# Fitting a minibinder to a bacterial MarR family regulator

How do you hold on to a surface that is mostly polar and rich in positive charge? That is the problem at this site on a bacterial MarR family transcriptional regulator. Lysines and arginines lie among small polar residues, backbone groups and some hydrophobic side chains, and a binder has to repay the cost of stripping water from whatever it covers.

Here is the target: MTNNKEEILMSSFRDLFNKIGWLNKDKMEQALKGFKSSEVHCVEAIKEYQNPNVQYLANKLFMTRGAISKLTKRLQQKGLIESFKSKDNKKEIYFKLTTQGESVYQIHSELHETFQKRDQSVFDSMTEDEFNNMMTFINRYNQHLDQLIEQEHRSL

And here is our starting point, a 90-residue minibinder: STEEEVEEYLEEAKELYNEISALLKEAREKKGDTDYMLAESIEMAIEQFELKNEYVNDLDLDDPEKFREGVEEFKQIKRQAEALLEEASQ

In silico complex, binder last:
Amino acid sequence: MTNNKEEILMSSFRDLFNKIGWLNKDKMEQALKGFKSSEVHCVEAIKEYQNPNVQYLANKLFMTRGAISKLTKRLQQKGLIESFKSKDNKKEIYFKLTTQGESVYQIHSELHETFQKRDQSVFDSMTEDEFNNMMTFINRYNQHLDQLIEQEHRSL
Amino acid sequence: STEEEVEEYLEEAKELYNEISALLKEAREKKGDTDYMLAESIEMAIEQFELKNEYVNDLDLDDPEKFREGVEEFKQIKRQAEALLEEASQ
């Protein structure tokens, strides 16, 4: 008889992340007042991927290309990002953060550092074996999901 | 004709728009107050839906293929909205 490891683990992850969300909500809303969630996530993706194109943003943010097109135009109008064309592919448009966009990214990054410090003792107590076992499972599951996501994007 | 194709896609998009709007409104109303991941997923879906609708409304009327793509993307958003409502209803 299986004890349904998937059910136990996934419900435990859901509970964990909802507790994190509950603890973080007010500080996130206060610090990023005036920005929509999609705008913050897009600024973050542009920074982390180092100047992505529309297709990468659509994939990363799980949004349609049309929605990304409108989102990036809004961010340009707000002065948070700029577009440019690569020397290697002049048909493709890429995005980079402006100084103002970088400031938004930095606020979000500093909040996450604060949350990490709050939780530091949990991670300080983690044994090397605990870390390695968790990473082995997480990597295997992520690789599985990445294959499924790739199939979905090719089908669209 | 091209004009007839675009009109058919616009009518289909309008029907999908109304369905998606209703689904997302209900999902937002039914979600629990403590499910912050679901709340974020619903708000992101609403934002995508609004952006996509704006994109379709800005398309030139002489390109039926772009309207067809818009309808297919609305169908994708509808399936996402249905899943969110199902989750919010549990």
């Amino acid at each position: 008889m299986t004890n349904n490891k998937e059910e136990i683990l996934m419900s435990s992850f859901r509970d964990l992340f909802n507790k994190i969300g509950w603890l973080n909500k007010d500080k996130m809303e206060q610090a990023l007042k005036g920005f929509k969630s999609s705008e913050v996530h897009c600024v973050e993706a542009i920074k982390e991927y180092q100047n992505p194109n529309v297709q990468y943003l659509a994939n990363k943010l799980f949004m349609t290309r049309g929605a990304i097109s409108k989102l990036t135009k809004r961010l340009q109008q707000k002065g948070l990002i700029e577009s440019f064309k690569s020397k290697d592919n002049k048909k493709e448009i890429y995005f980079k953060l402006t100084t103002q966009g970088e400031s938004v990214y930095q606020i979000h990054s500093e909040l996450h550092e604060t949350f990490q410090k709050r939780d530091q003792s949990v991670f300080d107590s983690m044994t090397e074996d605990e870390f390695n076992n968790m990473m082995t499972f997480i990597n295997r599951y992520n690789q599985h999901l990445d294959q499924l996501i790739e199939q979905e994007h090719r089908s669209l | 004709s091209t004009e007839e194709e675009v009109e058919e896609y616009l009518e289909e998009a309008k029907e999908l728009y109304n369905e998606i709007s209703a689904l997302l409104k209900e999902a937002r109303e039914k979600k629990g107050d403590t499910d912050y991941m679901l709340a974020e997923s619903i708000e992101m879906a609403i934002e995508q839906f609004e952006l996509k609708n704006e994109y379709v409304n800005d398309l030139d009327l002489d390109d039926p293929e772009k309207f067809r793509e818009g309808v297919e993307e609305f169908k994708q958003i509808k399936r996402q909205a249905e899943a969110l409502l199902e989750e919010a209803s549990q």

The binder's second helix runs along the site, with further contacts from the preceding loop and the third helix. We compare each variant with the baseline, meaning the best design so far. All structures and effects come from computed models and their interface scores, with no experiment behind them.

## Gln48→Leu

We begin with Gln48→Leu, in the second helix, and it ranks worse. The glutamine lies against target Met63 and hydrogen-bonds to the backbone of Thr64. Leucine keeps the methionine contact but cannot make that bond, which plausibly explains the drop, although contacts also shift elsewhere. We keep glutamine.

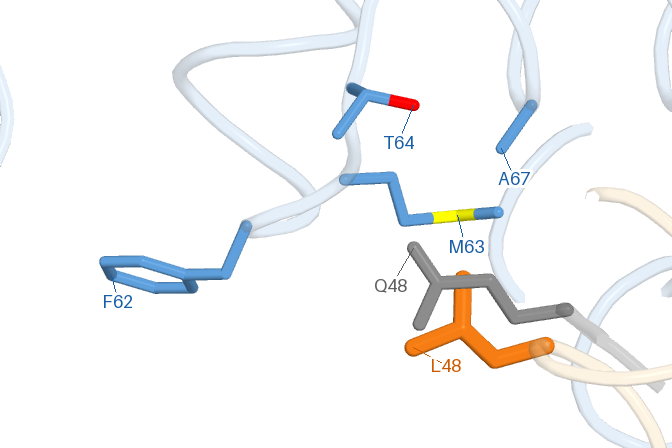
Gln48→Leu near target Phe62, Met63, Thr64 and Ala67, with the old side chain gray, the new one orange and target residues blue. Dashes in these pictures mark polar contacts in a single prediction; the text counts only contacts that most of the models share.

## Leu51→Glu

About a turn along the helix, Leu51→Glu is far inferior by the score. Leucine nestles among target Ala67, Lys70, Leu71 and Arg74; with glutamate, the model finds no reliable placement for the binder. Those basic neighbours might seem to invite an acid, but this spot probably needs hydrocarbon against their long stems.

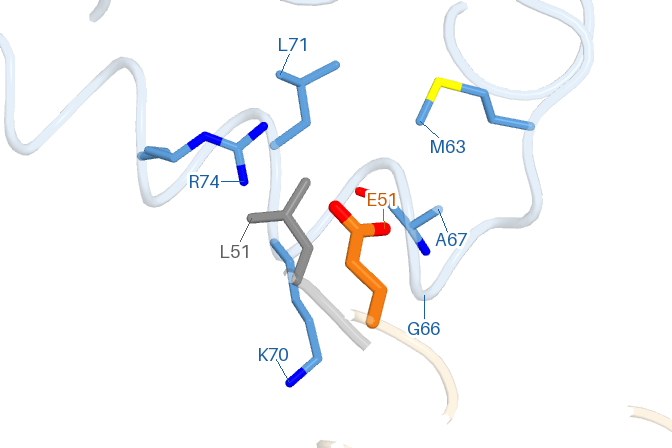
Leu51→Glu with target Met63, Gly66, Ala67, Lys70, Leu71 and Arg74.

## Tyr55→Asp

Further along, Tyr55→Asp ranks far better and becomes the baseline. Tyrosine touches target Gly66 and Ser69, whereas aspartate touches only Gly66. Elsewhere, binder Glu40 gains a hydrogen bond to target His41. An acid may suit the basic surroundings, but it forms no salt bridge, and the contacts do not really explain so large a gain.

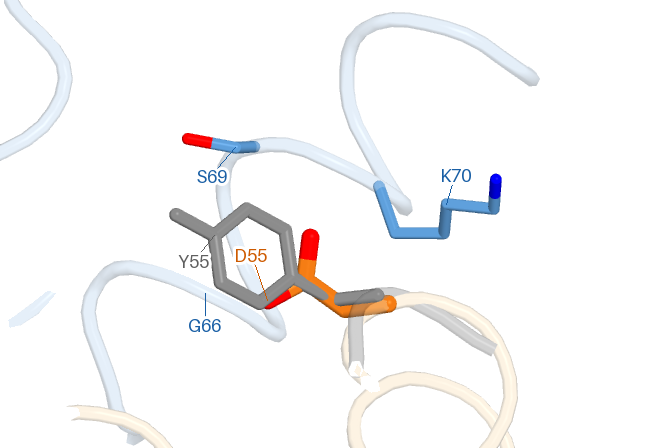
Tyr55→Asp beside target Gly66, Ser69 and Lys70.

## Glu72→Arg

In the third helix, Glu72→Arg leaves the ranking essentially unchanged. Neither side chain has a lasting contact with the target, which is presumably why even a charge reversal goes unnoticed. Glutamate stays.

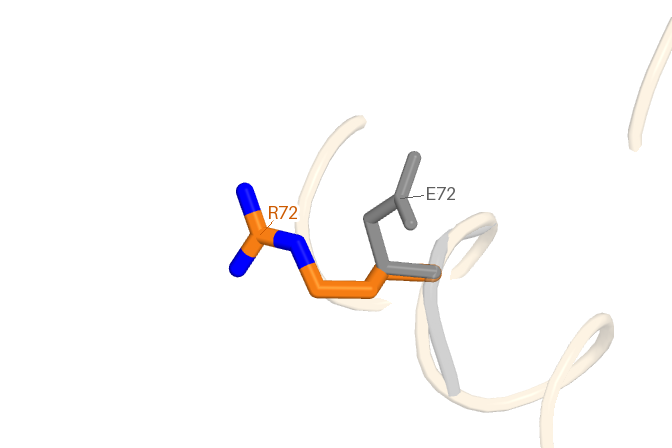
Glu72→Arg, with no target residue close enough to draw.

## Leu51→Ile

With Leu51→Ile, the variant is expected to be a much weaker binder. Isoleucine still meets target Ala67 and Lys70 but loses Leu71 and Arg74, and binder residues 52, 54 and 55 lose contacts too. Notice that these side chains are isomers. Branching closer to the backbone seems to spoil the fit, so hydrophobicity alone is not enough. We retain leucine.

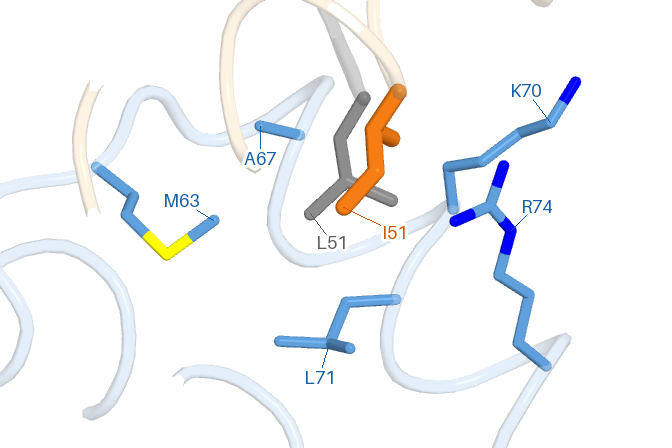
Leu51→Ile with target Met63, Ala67, Lys70, Leu71 and Arg74.

## Lys52→Gln

Next door, Lys52→Gln is superior by the score. Lysine simply rests against target Gly66, while glutamine hydrogen-bonds to Thr64 and to the backbone of Ala67. A neutral amide can both donate and accept hydrogen bonds, and the substitution also removes a positive charge facing a basic surface. Either could help. Our baseline now carries Gln52 along with Asp55.

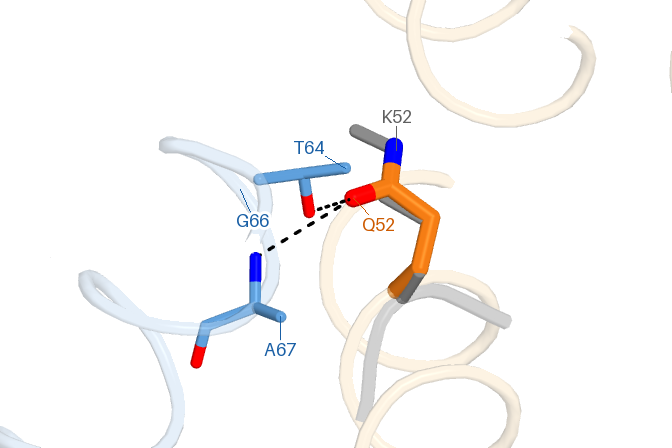
Lys52→Gln near target Thr64, Gly66 and Ala67.

## Gln48→Lys

Gln48→Lys ranks far worse than this baseline. Like leucine, lysine keeps target Met63 and loses the bond to the Thr64 backbone. Binder Gln52 and Glu73 also lose their bonds to the backbones of target Ala67 and Arg65, respectively, and binder Glu47 loses some contact with Ser38. The longer, charged side chain appears to unsettle a whole network, and we leave it behind.

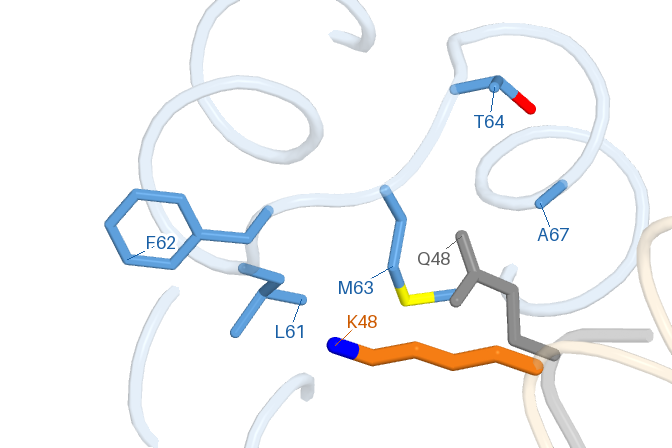
Gln48→Lys with target Leu61, Phe62, Met63, Thr64 and Ala67.

## Asp55→Tyr

Now we restore the original residue with Asp55→Tyr, and the score is about level. Tyrosine regains target Ser69 alongside Gly66. Why should undoing a large gain cost so little? Gln52 is now present and may make position 55 less important, or the earlier gain may overstate what aspartate contributes. The contacts cannot settle this. Aspartate remains in the baseline.

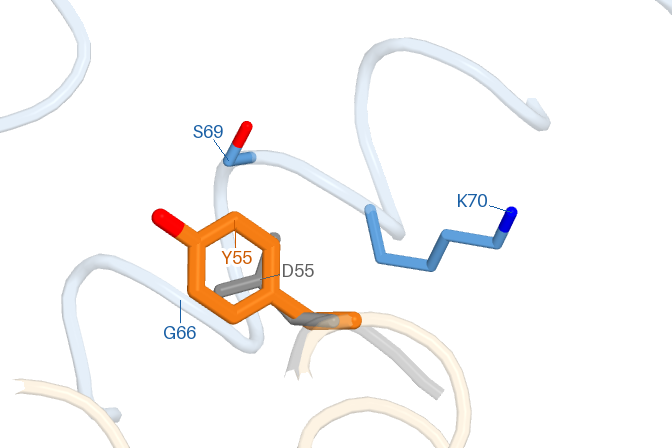
Asp55→Tyr beside target Gly66, Ser69 and Lys70.

## Asp35→Met

Moving to the loop, Asp35→Met gives a variant predicted to bind far more weakly. Aspartate hydrogen-bonds to target Asn18, and with methionine the complex can no longer be modelled with confidence. Losing that bond is one likely cause. An aspartate just ahead of a helix may also help shape the binder's own backbone. We keep it.

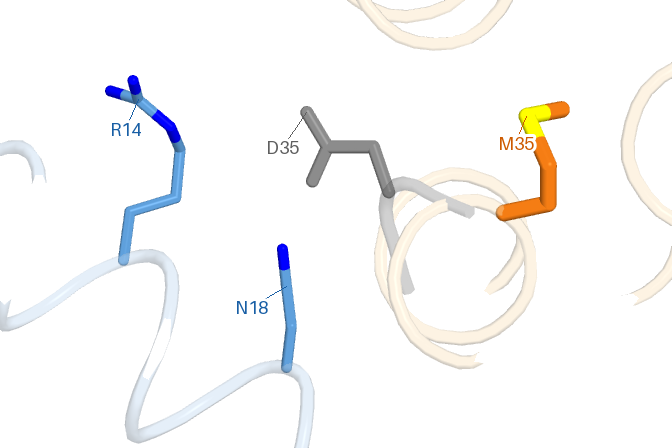
Asp35→Met near target Arg14 and Asn18.

## Lys14→Gln

For Lys14→Gln, in the binder's first helix, the ranking hardly moves. Neither residue engages the target consistently, so there is apparently little to gain or lose. The baseline stands.

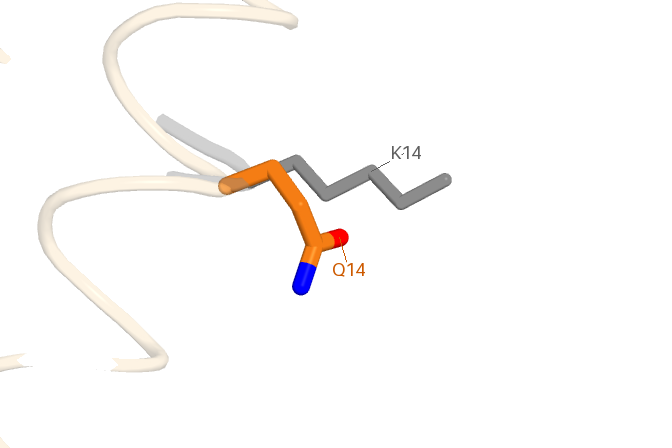
Lys14→Gln, with no target residue within drawing range.

## Asp35→Tyr

Back in the loop, Asp35→Tyr is far inferior by the score. Once more, a design with a hydrogen bond to target Asn18 gives way to one with no dependable binding arrangement. Tyrosine has a hydroxyl, but at the end of a bulky ring. Together with methionine, it suggests a need for something short and polar, and aspartate stays.

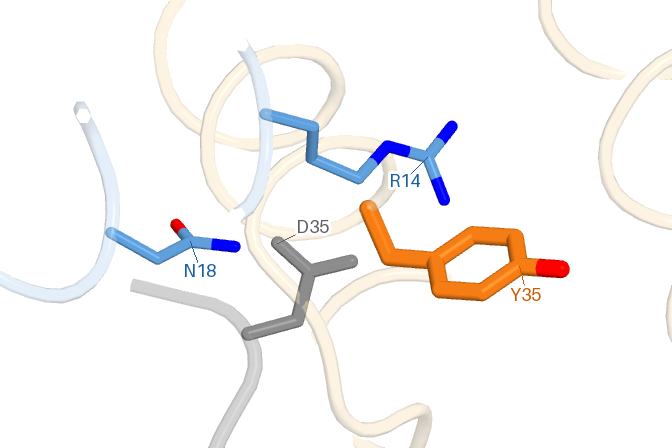
Asp35→Tyr, laid onto the earlier design's pose, near target Arg14 and Asn18.

## Asp55→His

Asp55→His ranks about even with the baseline. Histidine touches target Gly66 just as aspartate does, while binder Tyr36 loses its contact with target Gly21. With Gln52 in place, then, position 55 seems to accept an acid or either of these rings. We continue with aspartate.

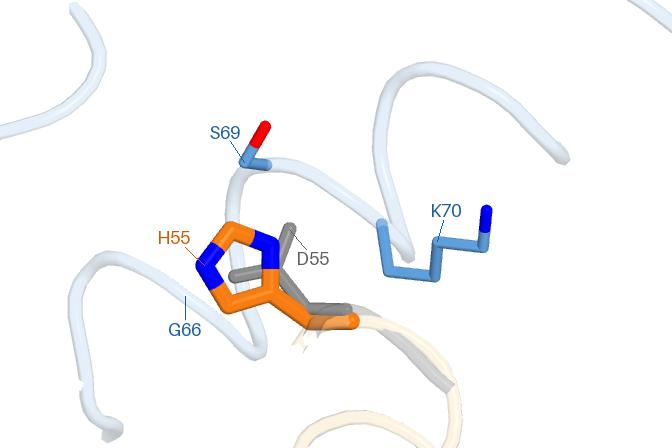
Asp55→His beside target Gly66, Ser69 and Lys70.

## Asp58→Glu

Lengthening an acid in the second helix, Asp58→Glu, makes no appreciable difference to the score. Both residues form a salt bridge with target Lys70, whose flexible side chain can presumably adjust to either. The baseline is unchanged.

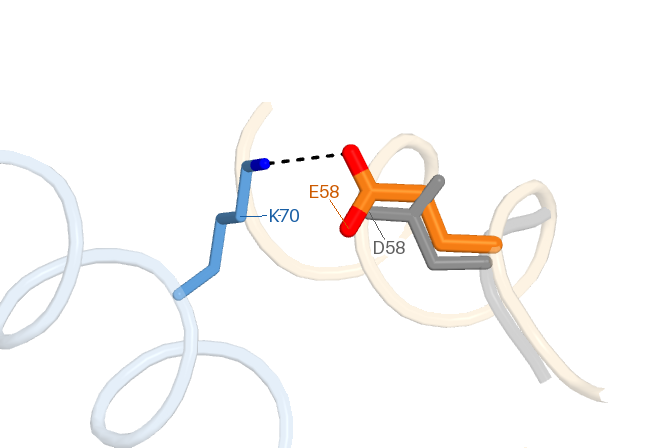
Asp58→Glu with target Lys70.

## Glu50→Ile

In the same helix, Glu50→Ile ranks far worse. Glutamate only grazes target Lys36, yet with isoleucine the binder's placement becomes uncertain. So slight a contact does not explain the result. Perhaps the charge matters at longer range, or a side chain branched near the backbone disturbs the helix. Glutamate is retained.

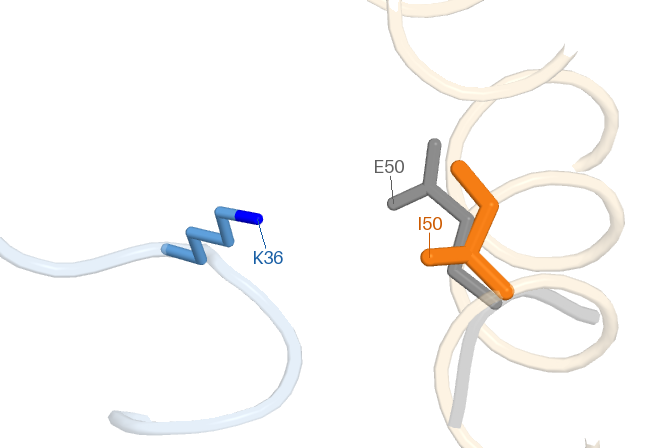
Glu50→Ile near target Lys36.

## Arg79→Gln

The third-helix substitution Arg79→Gln scores much like the baseline. Arginine just brushes Leu156 at the end of the target chain, and glutamine has no persistent partner. That marginal contact looks dispensable, but with nothing gained we keep arginine.

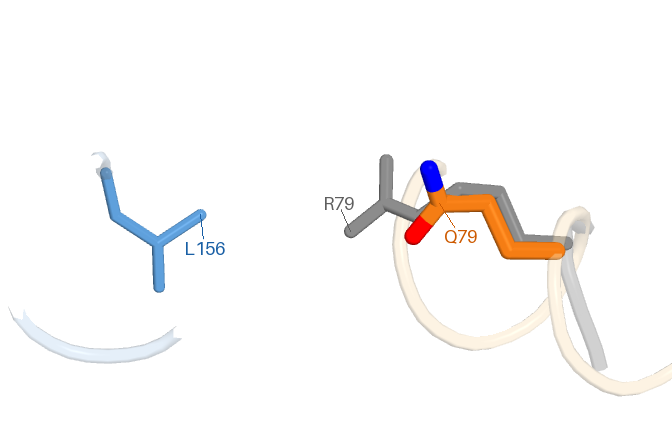
Arg79→Gln near target Leu156.

## Gln48→Asn

Shortening the amide with Gln48→Asn leaves the expected binding about the same. Asparagine preserves both the contact with target Met63 and the bond to the Thr64 backbone, and binder Asp58 gains some contact with target Lys70. Compare leucine and lysine, which lose that bond and rank worse: the amide seems to matter more than its exact reach. Glutamine stays.

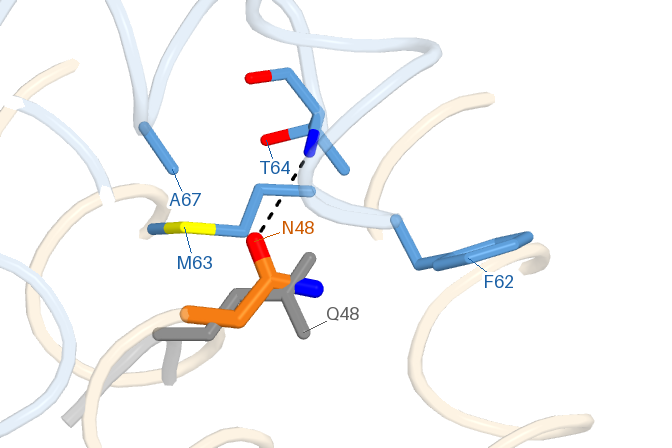
Gln48→Asn with target Phe62, Met63, Thr64 and Ala67.

## Glu73→Lys

Glu73→Lys, in the third helix, is expected to make a far weaker binder. In the baseline, glutamate lies against target Thr64 and Arg65 and hydrogen-bonds to the backbones of Arg65 and Gly66. With lysine, no convincing complex emerges. A carboxylate can accept bonds from backbone NH groups; lysine cannot, and it probably also brings positive charge near Arg65. We keep glutamate.

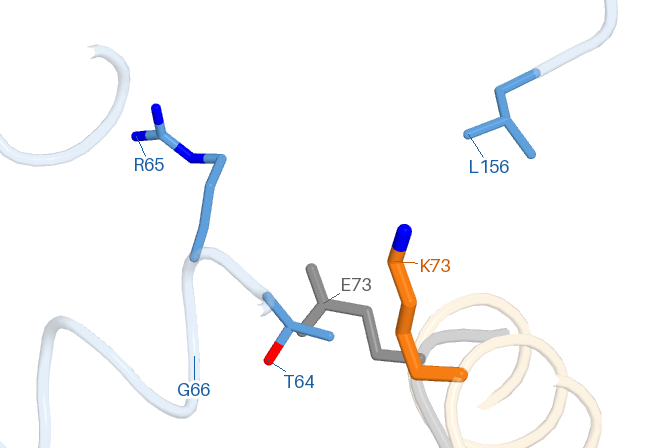
Glu73→Lys with target Thr64, Arg65, Gly66 and Leu156.

## The design with Lys52→Gln/Tyr55→Asp

The best design overall carries Lys52→Gln/Tyr55→Asp. It ranks far better than the start, and its interface is predicted with confidence.

Its sequence is: STEEEVEEYLEEAKELYNEISALLKEAREKKGDTDYMLAESIEMAIEQFELQNEDVNDLDLDDPEKFREGVEEFKQIKRQAEALLEEASQ

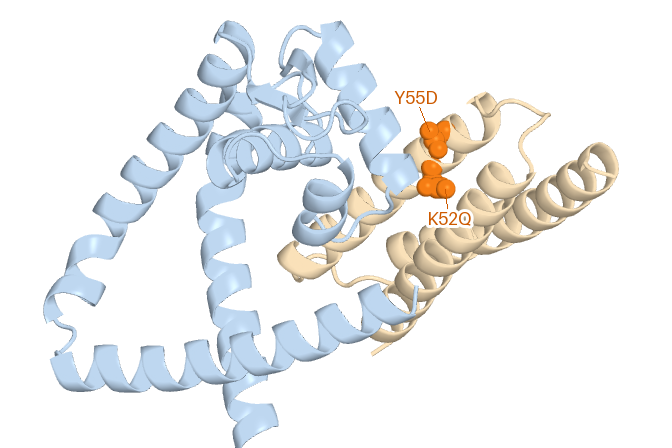
The whole final complex, with the target pale blue, the binder pale orange and the side chains that differ from the start as orange spheres.

So what does this target want from a binder? The predictions favor leucine at binder position 51, fitted among target Ala67, Lys70, Leu71 and Arg74. Around target residues 64 to 67, they favor side chains that can bond to the backbone: glutamine or asparagine at 48, glutamine at 52 and glutamate at 73. They also favor aspartate at 35, facing target Asn18, and glutamate at 50, for less clear reasons.

Either acid serves at binder position 58. Position 55 is tolerant once Gln52 is present, and 14, 72 and 79 are indifferent to the substitutions tried. Binder Tyr36, Met37, Glu40, Met44, Glu47, Glu54, Ile77 and Glu87 also contact the target, but their preferences remain untested.

The models advise against lysine at 48, 52 or 73, leucine at 48, methionine or tyrosine at 35, isoleucine at 50, and either glutamate or isoleucine at 51. What they favor is a precisely shaped hydrophobic contact, supported by amides and acids that meet the target's polar groups.